A binder for this site on the Veg protein of Eubacteriales had to cover a mixed surface, where aromatic and aliphatic side chains lay among hydroxyl groups and charges of both signs. Burying the greasy parts risked stranding the polar ones without partners. No experiment stood behind any structure or outcome here; all were computed predictions.

Target sequence: MIGQNGLASIKANIENHVGEKVTLKSNGGRKKIVVNNGVIEKTYPSIFVVRLDSDTQRTVTYSYSDVLTKSVQIVFGA

Starting binder, an 81-residue minibinder: SIRAAQRRLEAFDKEIGKVLSYEGPSKNELKRLEREIRYLLELARKDPKVFSKRQVRDLRDYLNLVRDKIRKVEEEEAANQ

Predicted structure:
């Protein structure tokens, strides 16, 4: 990338934290804020999967582009 | 061709990211994704050189993710009847 490639950096950072705890804060639409706590379980080219602490039978999928646009905010180590 | 298959997969990776990144994708959108995943897996079956083993594994995982979301949407529809 001739300029800064924020998407590639975000993807690499998340990939390096597979198996680690995270907190994800997202806009659920209609002015609703959704906060999920869990563990990054698996990554794919455009999305990653988080297994929820509150219900380990459930997973939530997030996109790297939503992290880039800050529609999803991620904090590692929570 | 291998290049054409790779471009189609790359476009799909972007599309699934958009569809699964927002709450409430429609069942029709999810079924469209499912059809595309099946098509891509068929390409891999017919010519094993078009996608890497990692890419085929990811496609199978995508299929499971999409089918699970379809089931949940159908469960929500039934609960609201």
């Amino acid at each position: 990338m001739i300029g800064q490639n924020g998407l590639a950096s975000i993807k690499a950072n998340i990939e390096n934290h597979v198996g680690e705890k995270v907190t994800l804060k997202s806009n659920g639409g209609r002015k609703k804020i959704v906060v999920n706590n869990g563990v990054i379980e698996k990554t794919y080219p455009s999305i990653f999967v988080v297994r929820l602490d509150s219900d380990t039978q459930r997973t939530v999928t997030y996109s790297y582009s939503d992290v880039l646009t800050k529609s999803v905010q991620i904090v590692f180590g929570a | 061709s291998i290049r054409a298959a790779q471009r189609r997969l790359e476009a799909f990776d972007k599309e699934i990211g958009k569809v699964l990144s927002y709450e409430g994708p429609s069942k029709n959108e999810l079924k469209r994704l499912e059809r595309e995943i099946r098509y891509l897996l068929e390409l891999a079956r017919k010519d094993p050189k078009v996608f890497s083993k990692r890419q085929v594994r990811d496609l199978r995982d995508y299929l499971n993710l999409v089918r699970d979301k379809i089931r949940k949407v159908e469960e929500e529809e039934a609960a609201n009847q």

The binder met the target mainly through helices 1 and 3. Each round made several swaps in the template, the best binder so far, and was judged against it.

## Round 1

R54D and L65F both fell in helix 3. Arg54 had no lasting contact, while Leu65 rested on target Val49. The pair was predicted to be harmful. Phe65 reached target Tyr44 and Ile47 as well, but binder Asp61 lost its hydrogen bond to Tyr44 and binder Asp13 left target Pro45. The larger ring may have unsettled its neighbours.

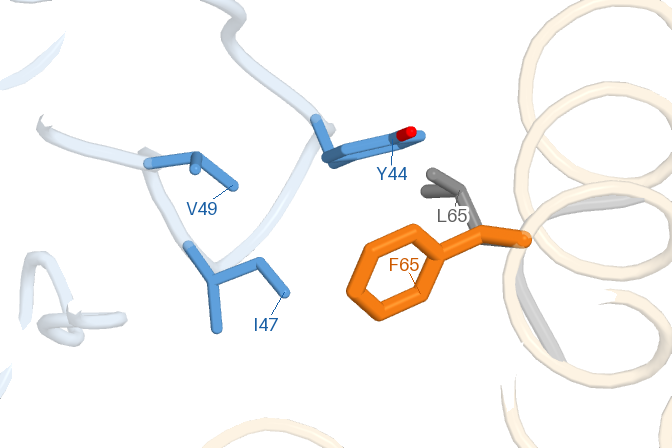
L65F near target Tyr44, Ile47 and Val49, with the old binder laid onto the new pose (old side chain gray, new orange, target blue). The close-ups each come from a single predicted structure, whose polar contacts are dashed; a bond that most other predictions lack is treated as absent in the text.

## Round 2

K14L replaced a helix 1 lysine that grazed target Ser46, and K72R a helix 3 lysine near the like charge of target Arg58. The result was a predicted gain and became the template. Both new residues kept the same relationships, so the contacts offered no explanation.

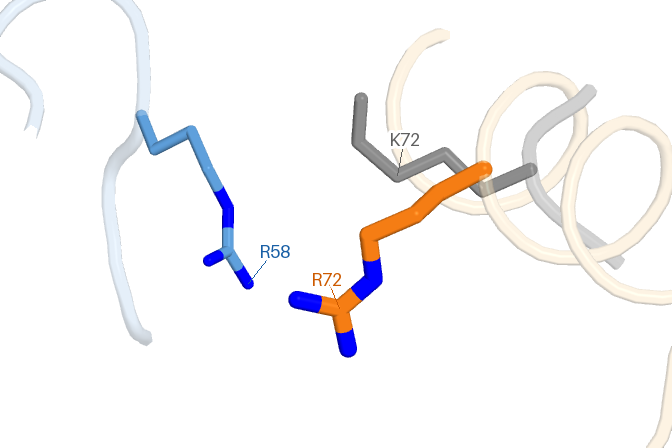
K72R beside target Arg58.

## Round 3

D58E and L65T changed the helix 3 residues lying against target Tyr44 and Val49, respectively. They were expected to hurt badly, and no reliable pose emerged. Threonine, shorter, more polar and less suited to helices than leucine, may have left Val49 poorly covered.

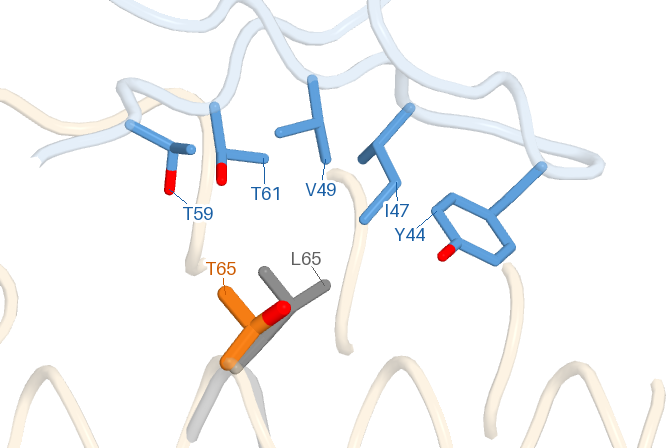
L65T laid onto the earlier pose, with target Tyr44, Ile47, Val49, Thr59 and Thr61.

## Round 4

G17A added a methyl in helix 1, where glycine skimmed target Ser46, Ile47 and Ser63. R57E reversed a helix 3 charge at the edge of target Lys42. This variant was predicted to bind better, and both swaps were kept. Ala17 settled against Ser46 and binder Arg72 hydrogen-bonded to the backbone of target Gln57, although binder Asp13 lost its backbone bond to Ser46. Glu57 had no stable partner. Filling a small gap, steadying the helix and removing a repulsion could each have contributed.

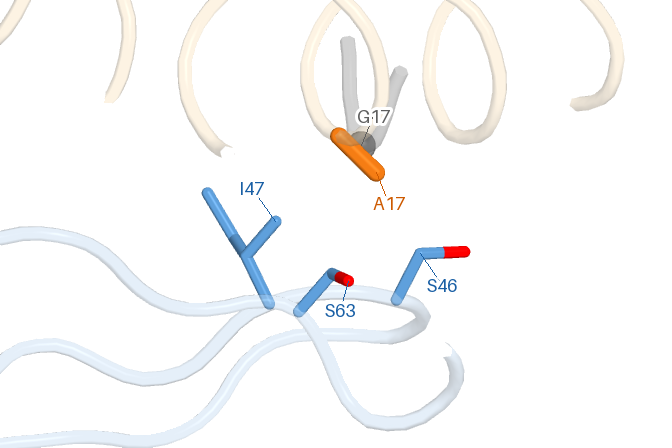
G17A with target Ser46, Ile47 and Ser63.

## Round 5

A17L and L20M altered the helix 1 contacts with target Ser46 and Thr61. They came with E57R, at a position without a firm contact, and R72G, which removed the side chain touching target Gln57 and Arg58. A large predicted loss followed, with no trustworthy pose. Crowding at 17 and a helix-weakening glycine at 72 were both plausible causes.

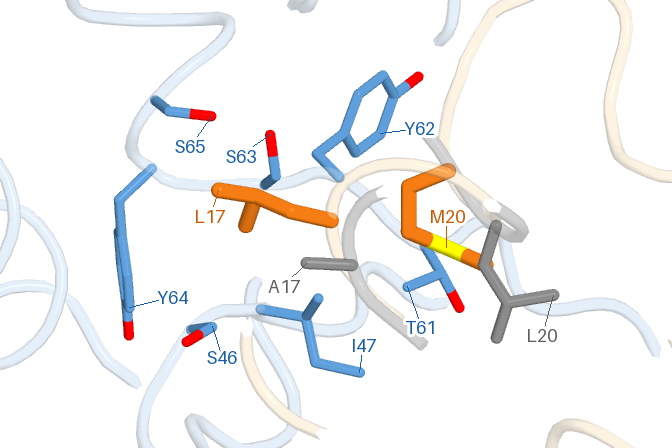
A17L and L20M laid onto the earlier pose, near target Ser46, Ile47, Thr61, Tyr62 and Ser63.

## Round 6

S21V removed a helix 1 hydroxyl that hydrogen-bonded to target Asp66, and E57L replaced the unpartnered glutamate. The swaps were expected to hurt. Val21 leaned on target Tyr62, binder Tyr22 gained a backbone hydrogen bond with target Thr61, and Leu57 stayed unengaged. These additions apparently did not repay the loss of a donor for the carboxylate.

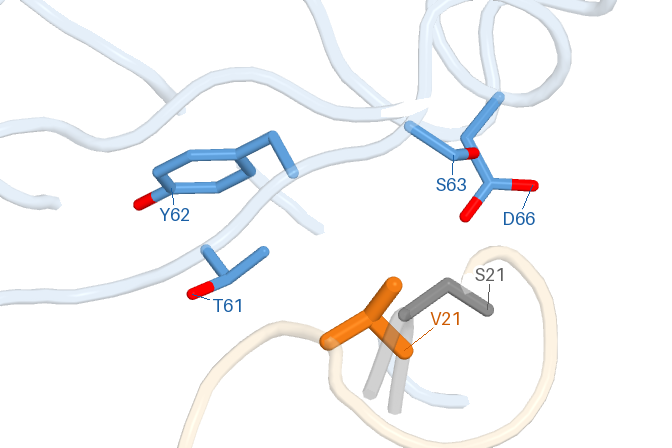
S21V among target Thr61, Tyr62, Ser63 and Asp66.

## Round 7

R54K and R72K exchanged two arginines for lysines. Arg54 brushed target Thr43, while Arg72 bonded to the target Gln57 backbone and lay along target Arg58. The variant was predicted to bind worse. Lys54 lost touch, and Lys72 retained only the nearby like charge. Since charge was conserved, arginine's flat, hydrogen-bonding guanidinium group probably mattered.

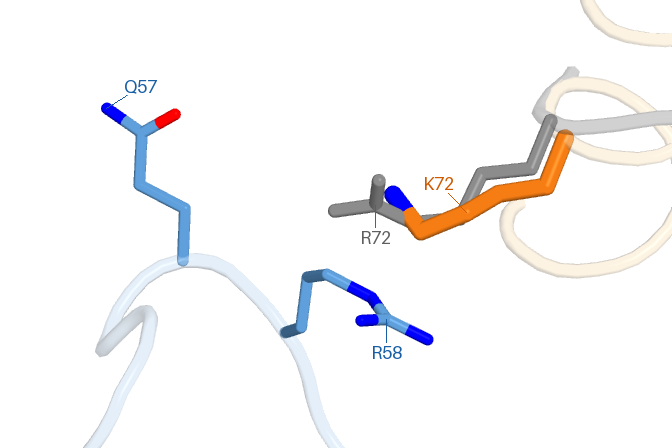
R72K with target Gln57 and Arg58.

## Round 8

D61Q neutralized a helix 3 aspartate that formed a salt bridge with target Lys42 and both touched and hydrogen-bonded to target Tyr44. R72Q replaced the arginine at target Gln57 and Arg58. Together they were predicted to be very harmful. Gln61 touched both old partners and hydrogen-bonded to Lys42, but the salt bridge and Tyr44 bond were gone, and Gln72 made only glancing contacts. An amide seemed a poor substitute for a carboxylate serving two partners.

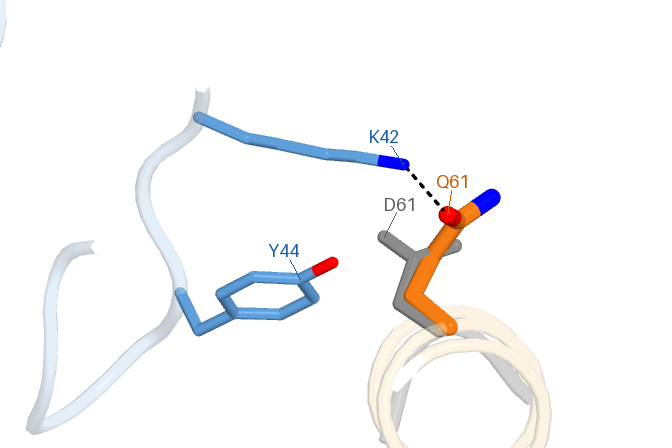
D61Q with target Lys42 and Tyr44, the old binder laid onto the new pose.

## Round 9

The swaps were L14Q, E23Y, D58S and K69A. Leu14 grazed target Ser46, loop residue Glu23 had a backbone hydrogen bond to target Arg30, Asp58 lay on target Tyr44, and Lys69 skimmed target Thr59 and Thr61. The predicted loss was large. The pose shifted, none of the new residues held a contact, and binder Arg72 lost its bond and packing. Several modest supports had probably gone at once.

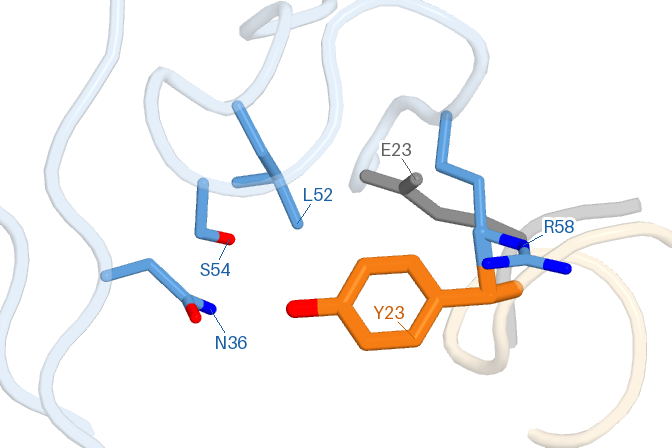
E23Y with target Asn36, Leu52, Ser54 and Arg58, the old binder laid onto the new pose.

## Round 10

D13N changed the helix 1 residue on target Pro45, and G24F a loop glycine just reaching target Arg30. E57D shortened the unpartnered glutamate, while R72A gave up the contacts with target Gln57 and Arg58. The set was predicted to bind worse. Asn13 stayed on Pro45 and added a backbone hydrogen bond to target Ser46, but the other three held no contact. Losing the arginine was one likely cost.

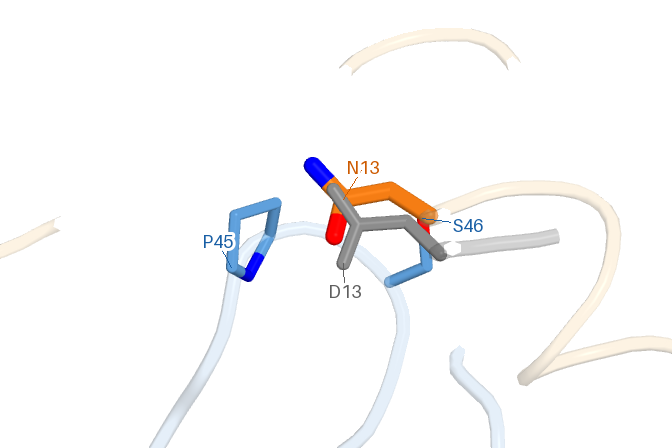
D13N beside target Pro45 and Ser46.

## Round 11

D58Y put an aromatic ring where aspartate lay against target Tyr44. F12L, L40F and N64T, one in each helix, changed residues with no regular target contact. The combination was expected to help and became the template. Tyr58 covered both Tyr44 and target Pro45. Binder Ile16, Ser21 and Glu23 gained packing on target Ile47, Tyr62 and Gly28, respectively, while binder Arg72 lost its backbone partner. Tyrosine suits aromatic and proline rings, making it a likely contributor, though the other swaps could have helped the fold.

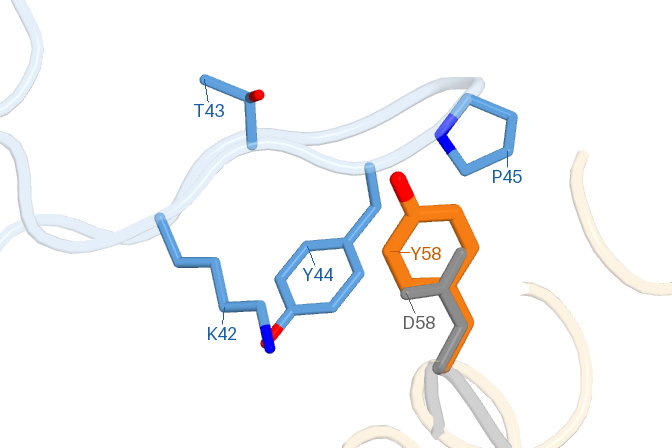
D58Y with target Lys42, Thr43, Tyr44 and Pro45.

## Round 12

I16V trimmed a helix 1 side chain resting on target Ile47, alongside N28R and V66T, which had no steady contact in helices 2 and 3. This was a predicted gain, and all three were carried forward. Val16 only brushed Ile47, binder Tyr62 now packed there, and the other two stayed unengaged. The smaller residue may have let the tyrosine settle.

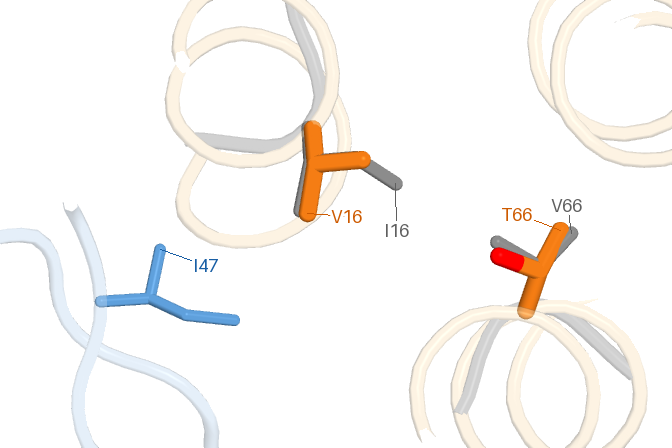
I16V and V66T, with target Ile47.

## Round 13

S21L replaced the serine that touched target Tyr62 and bonded to target Asp66, and R72E reversed the charge beside target Arg58. The variant was predicted to bind much worse. Glu72 formed a salt bridge with Arg58, but Leu21 merely grazed target Thr61 and binder Ala17 came off target Ser46. Leucine probably disturbed the seating of helix 1 more than a new ion pair could offset.

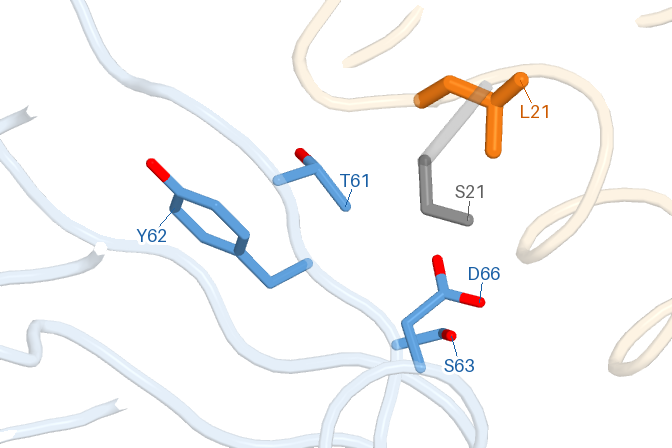
S21L among target Thr61, Tyr62, Ser63 and Asp66.

## Round 14

L14Q, A17M and S21G all lay in helix 1. Leu14 brushed target Ser46, Ala17 sat against it, and Ser21 engaged target Tyr62 and Asp66. They were expected to hurt severely. The binder took a different pose, with Gln14 and Met17 unengaged and Gly21 making a backbone hydrogen bond with target Thr59. Bulk at 17 and a missing hydroxyl at 21 may have undone the original fit.

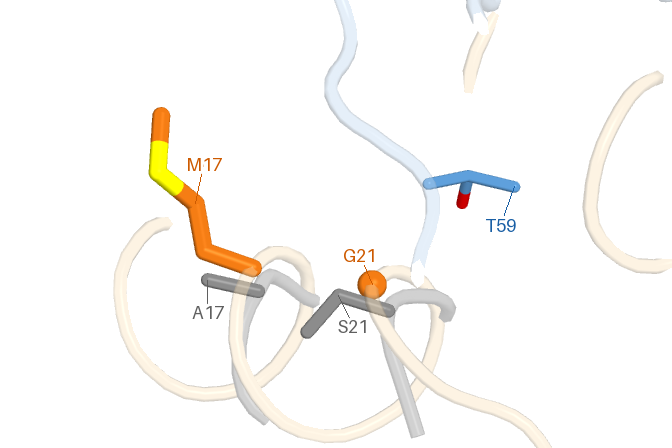
S21G and A17M with target Thr59, the old binder laid onto the new pose.

## Round 15

D13N and A17V altered the contacts with target Pro45 and Ser46. Y62D removed the helix 3 ring on target Tyr44 and Ile47, and R72L the arginine along target Arg58. The predicted loss was heavy, and no dependable pose was found. A carboxylate facing a hydrophobic patch was an obvious suspect, as was branched valine in alanine's place.

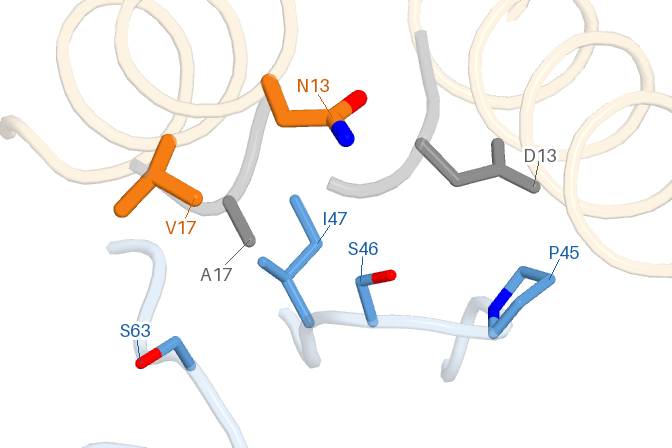
A17V and D13N with target Pro45, Ser46, Ile47 and Ser63.

## Round 16

D13N again replaced the aspartate on target Pro45, this time with L43M, at a helix 2 position that held no target contact. The pair was predicted to be harmless but no better, so the template stood. Asn13 kept the Pro45 contact and Met43 made none. The charge at 13 thus seemed dispensable, pointing to other swaps in rounds 10 and 15.

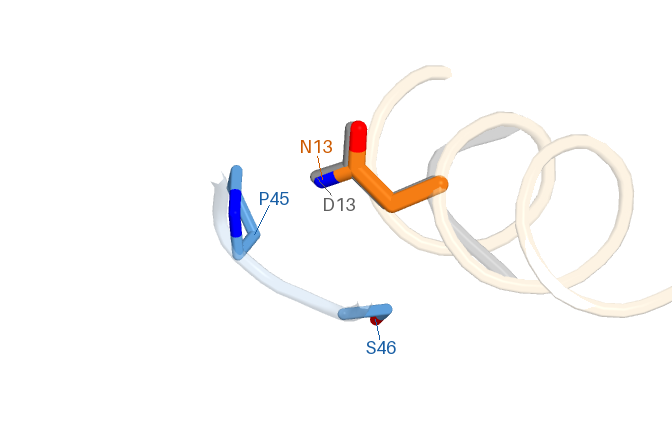
D13N next to target Pro45 and Ser46.

## Round 17

L20G stripped the side chain from the contact with target Thr61, D61L removed the carboxylate serving target Lys42 and Tyr44, and R72Q replaced the arginine on target Arg58. They were predicted to be highly harmful, leaving no credible pose. Both interface helices had given up contacts, so blame could not be apportioned.

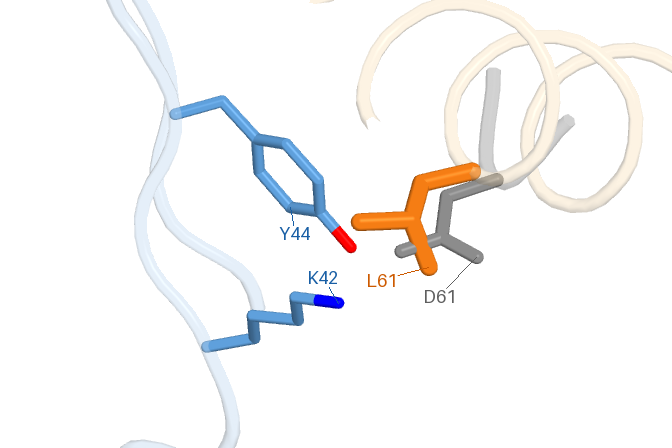
D61L laid onto the earlier pose, with target Lys42 and Tyr44.

## Round 18

The swaps were S21I, E57M, Y58I and R72D. Ser21 engaged target Tyr62 and Asp66, Glu57 by now formed a salt bridge with target Lys42, Tyr58 covered target Tyr44 and Pro45, and Arg72 lay on target Arg58. The variant was predicted to bind far worse. Ile58 kept both contacts and Asp72 paired with Arg58, but Met57 had no partner and Ile21 made only faint contacts. Binder Ala17 and Tyr62 also came off target Ser46 and Ile47. As in round 13, a salt bridge at 72 apparently could not offset a disturbed helix 1.

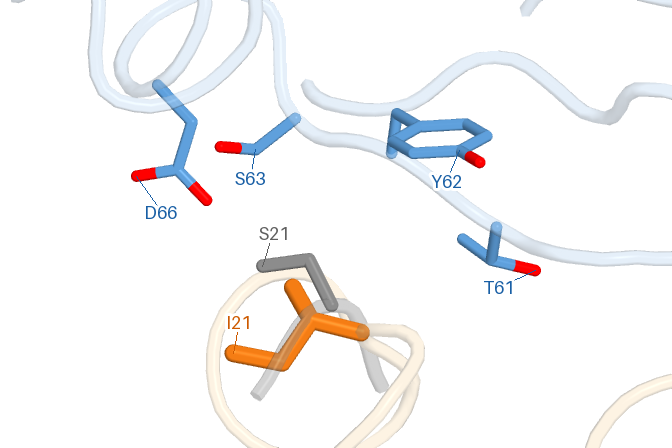
S21I among target Thr61, Tyr62, Ser63 and Asp66.

## Round 19

A17G, Y58D and R72K restored starting residues at the contacts with target Ser46, Tyr44 and Pro45, and Arg58, while S26D changed an unengaged loop serine. The outcome was a predicted loss. Gly17 only skimmed the surface, Asp58 reached Tyr44 alone, Lys72 no longer packed on Arg58, and Asp26 found no partner. Binder Asp13 regained its Ser46 bond and binder Val16 met target Ile47, but the reduced packing probably counted for more.

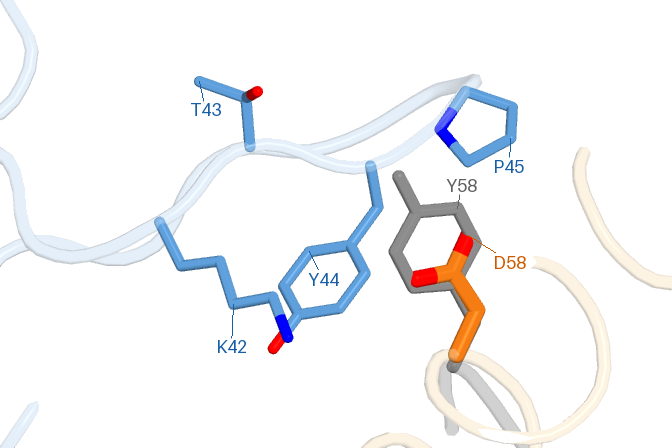
Y58D with target Lys42, Thr43, Tyr44 and Pro45.

## What the predictions favored

The best design was the template from round 12, predicted to bind far better than the start and modelled with a confident interface. It carried F12L, K14L, I16V, G17A, N28R, L40F, R57E, D58Y, N64T, V66T and K72R.

Final sequence: SIRAAQRRLEALDLEVAKVLSYEGPSKRELKRLEREIRYFLELARKDPKVFSKRQVEYLRDYLTLTRDKIRRVEEEEAANQ

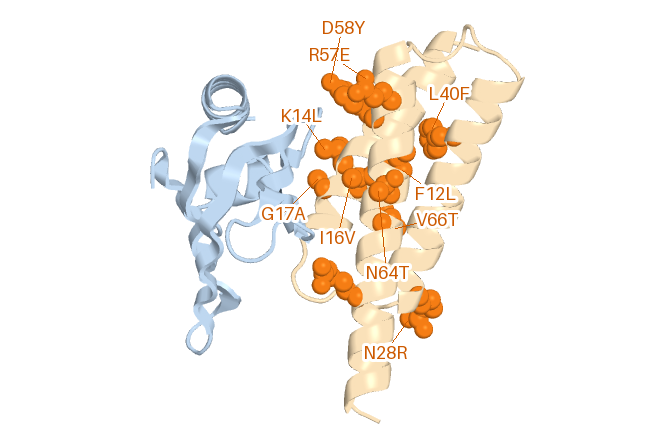
The final complex, with the target pale blue, the binder pale orange and side chains that differ from the start as orange spheres.

No swap was tested alone, so these preferences were inferences. On helix 3, the predictions favored tyrosines at 58 and 62 over target Tyr44, Pro45 and Ile47, and leucine at 65 on target Val49. Target Lys42 was best met by binder Glu57 and Asp61, the latter also bonding to Tyr44. Arginine was preferred at 72, packed along target Arg58 despite the shared charge.

On helix 1, they favored alanine at 17 against target Ser46, leucine at 20 on target Thr61, and serine at 21 bonding to target Asp66. Position 13 accepted aspartate or asparagine on target Pro45. They argued against anything larger than alanine at 17, losing the hydroxyl at 21 or the carboxylate at 61, placing an acid at 62, and trading arginine at 72 for a salt bridge.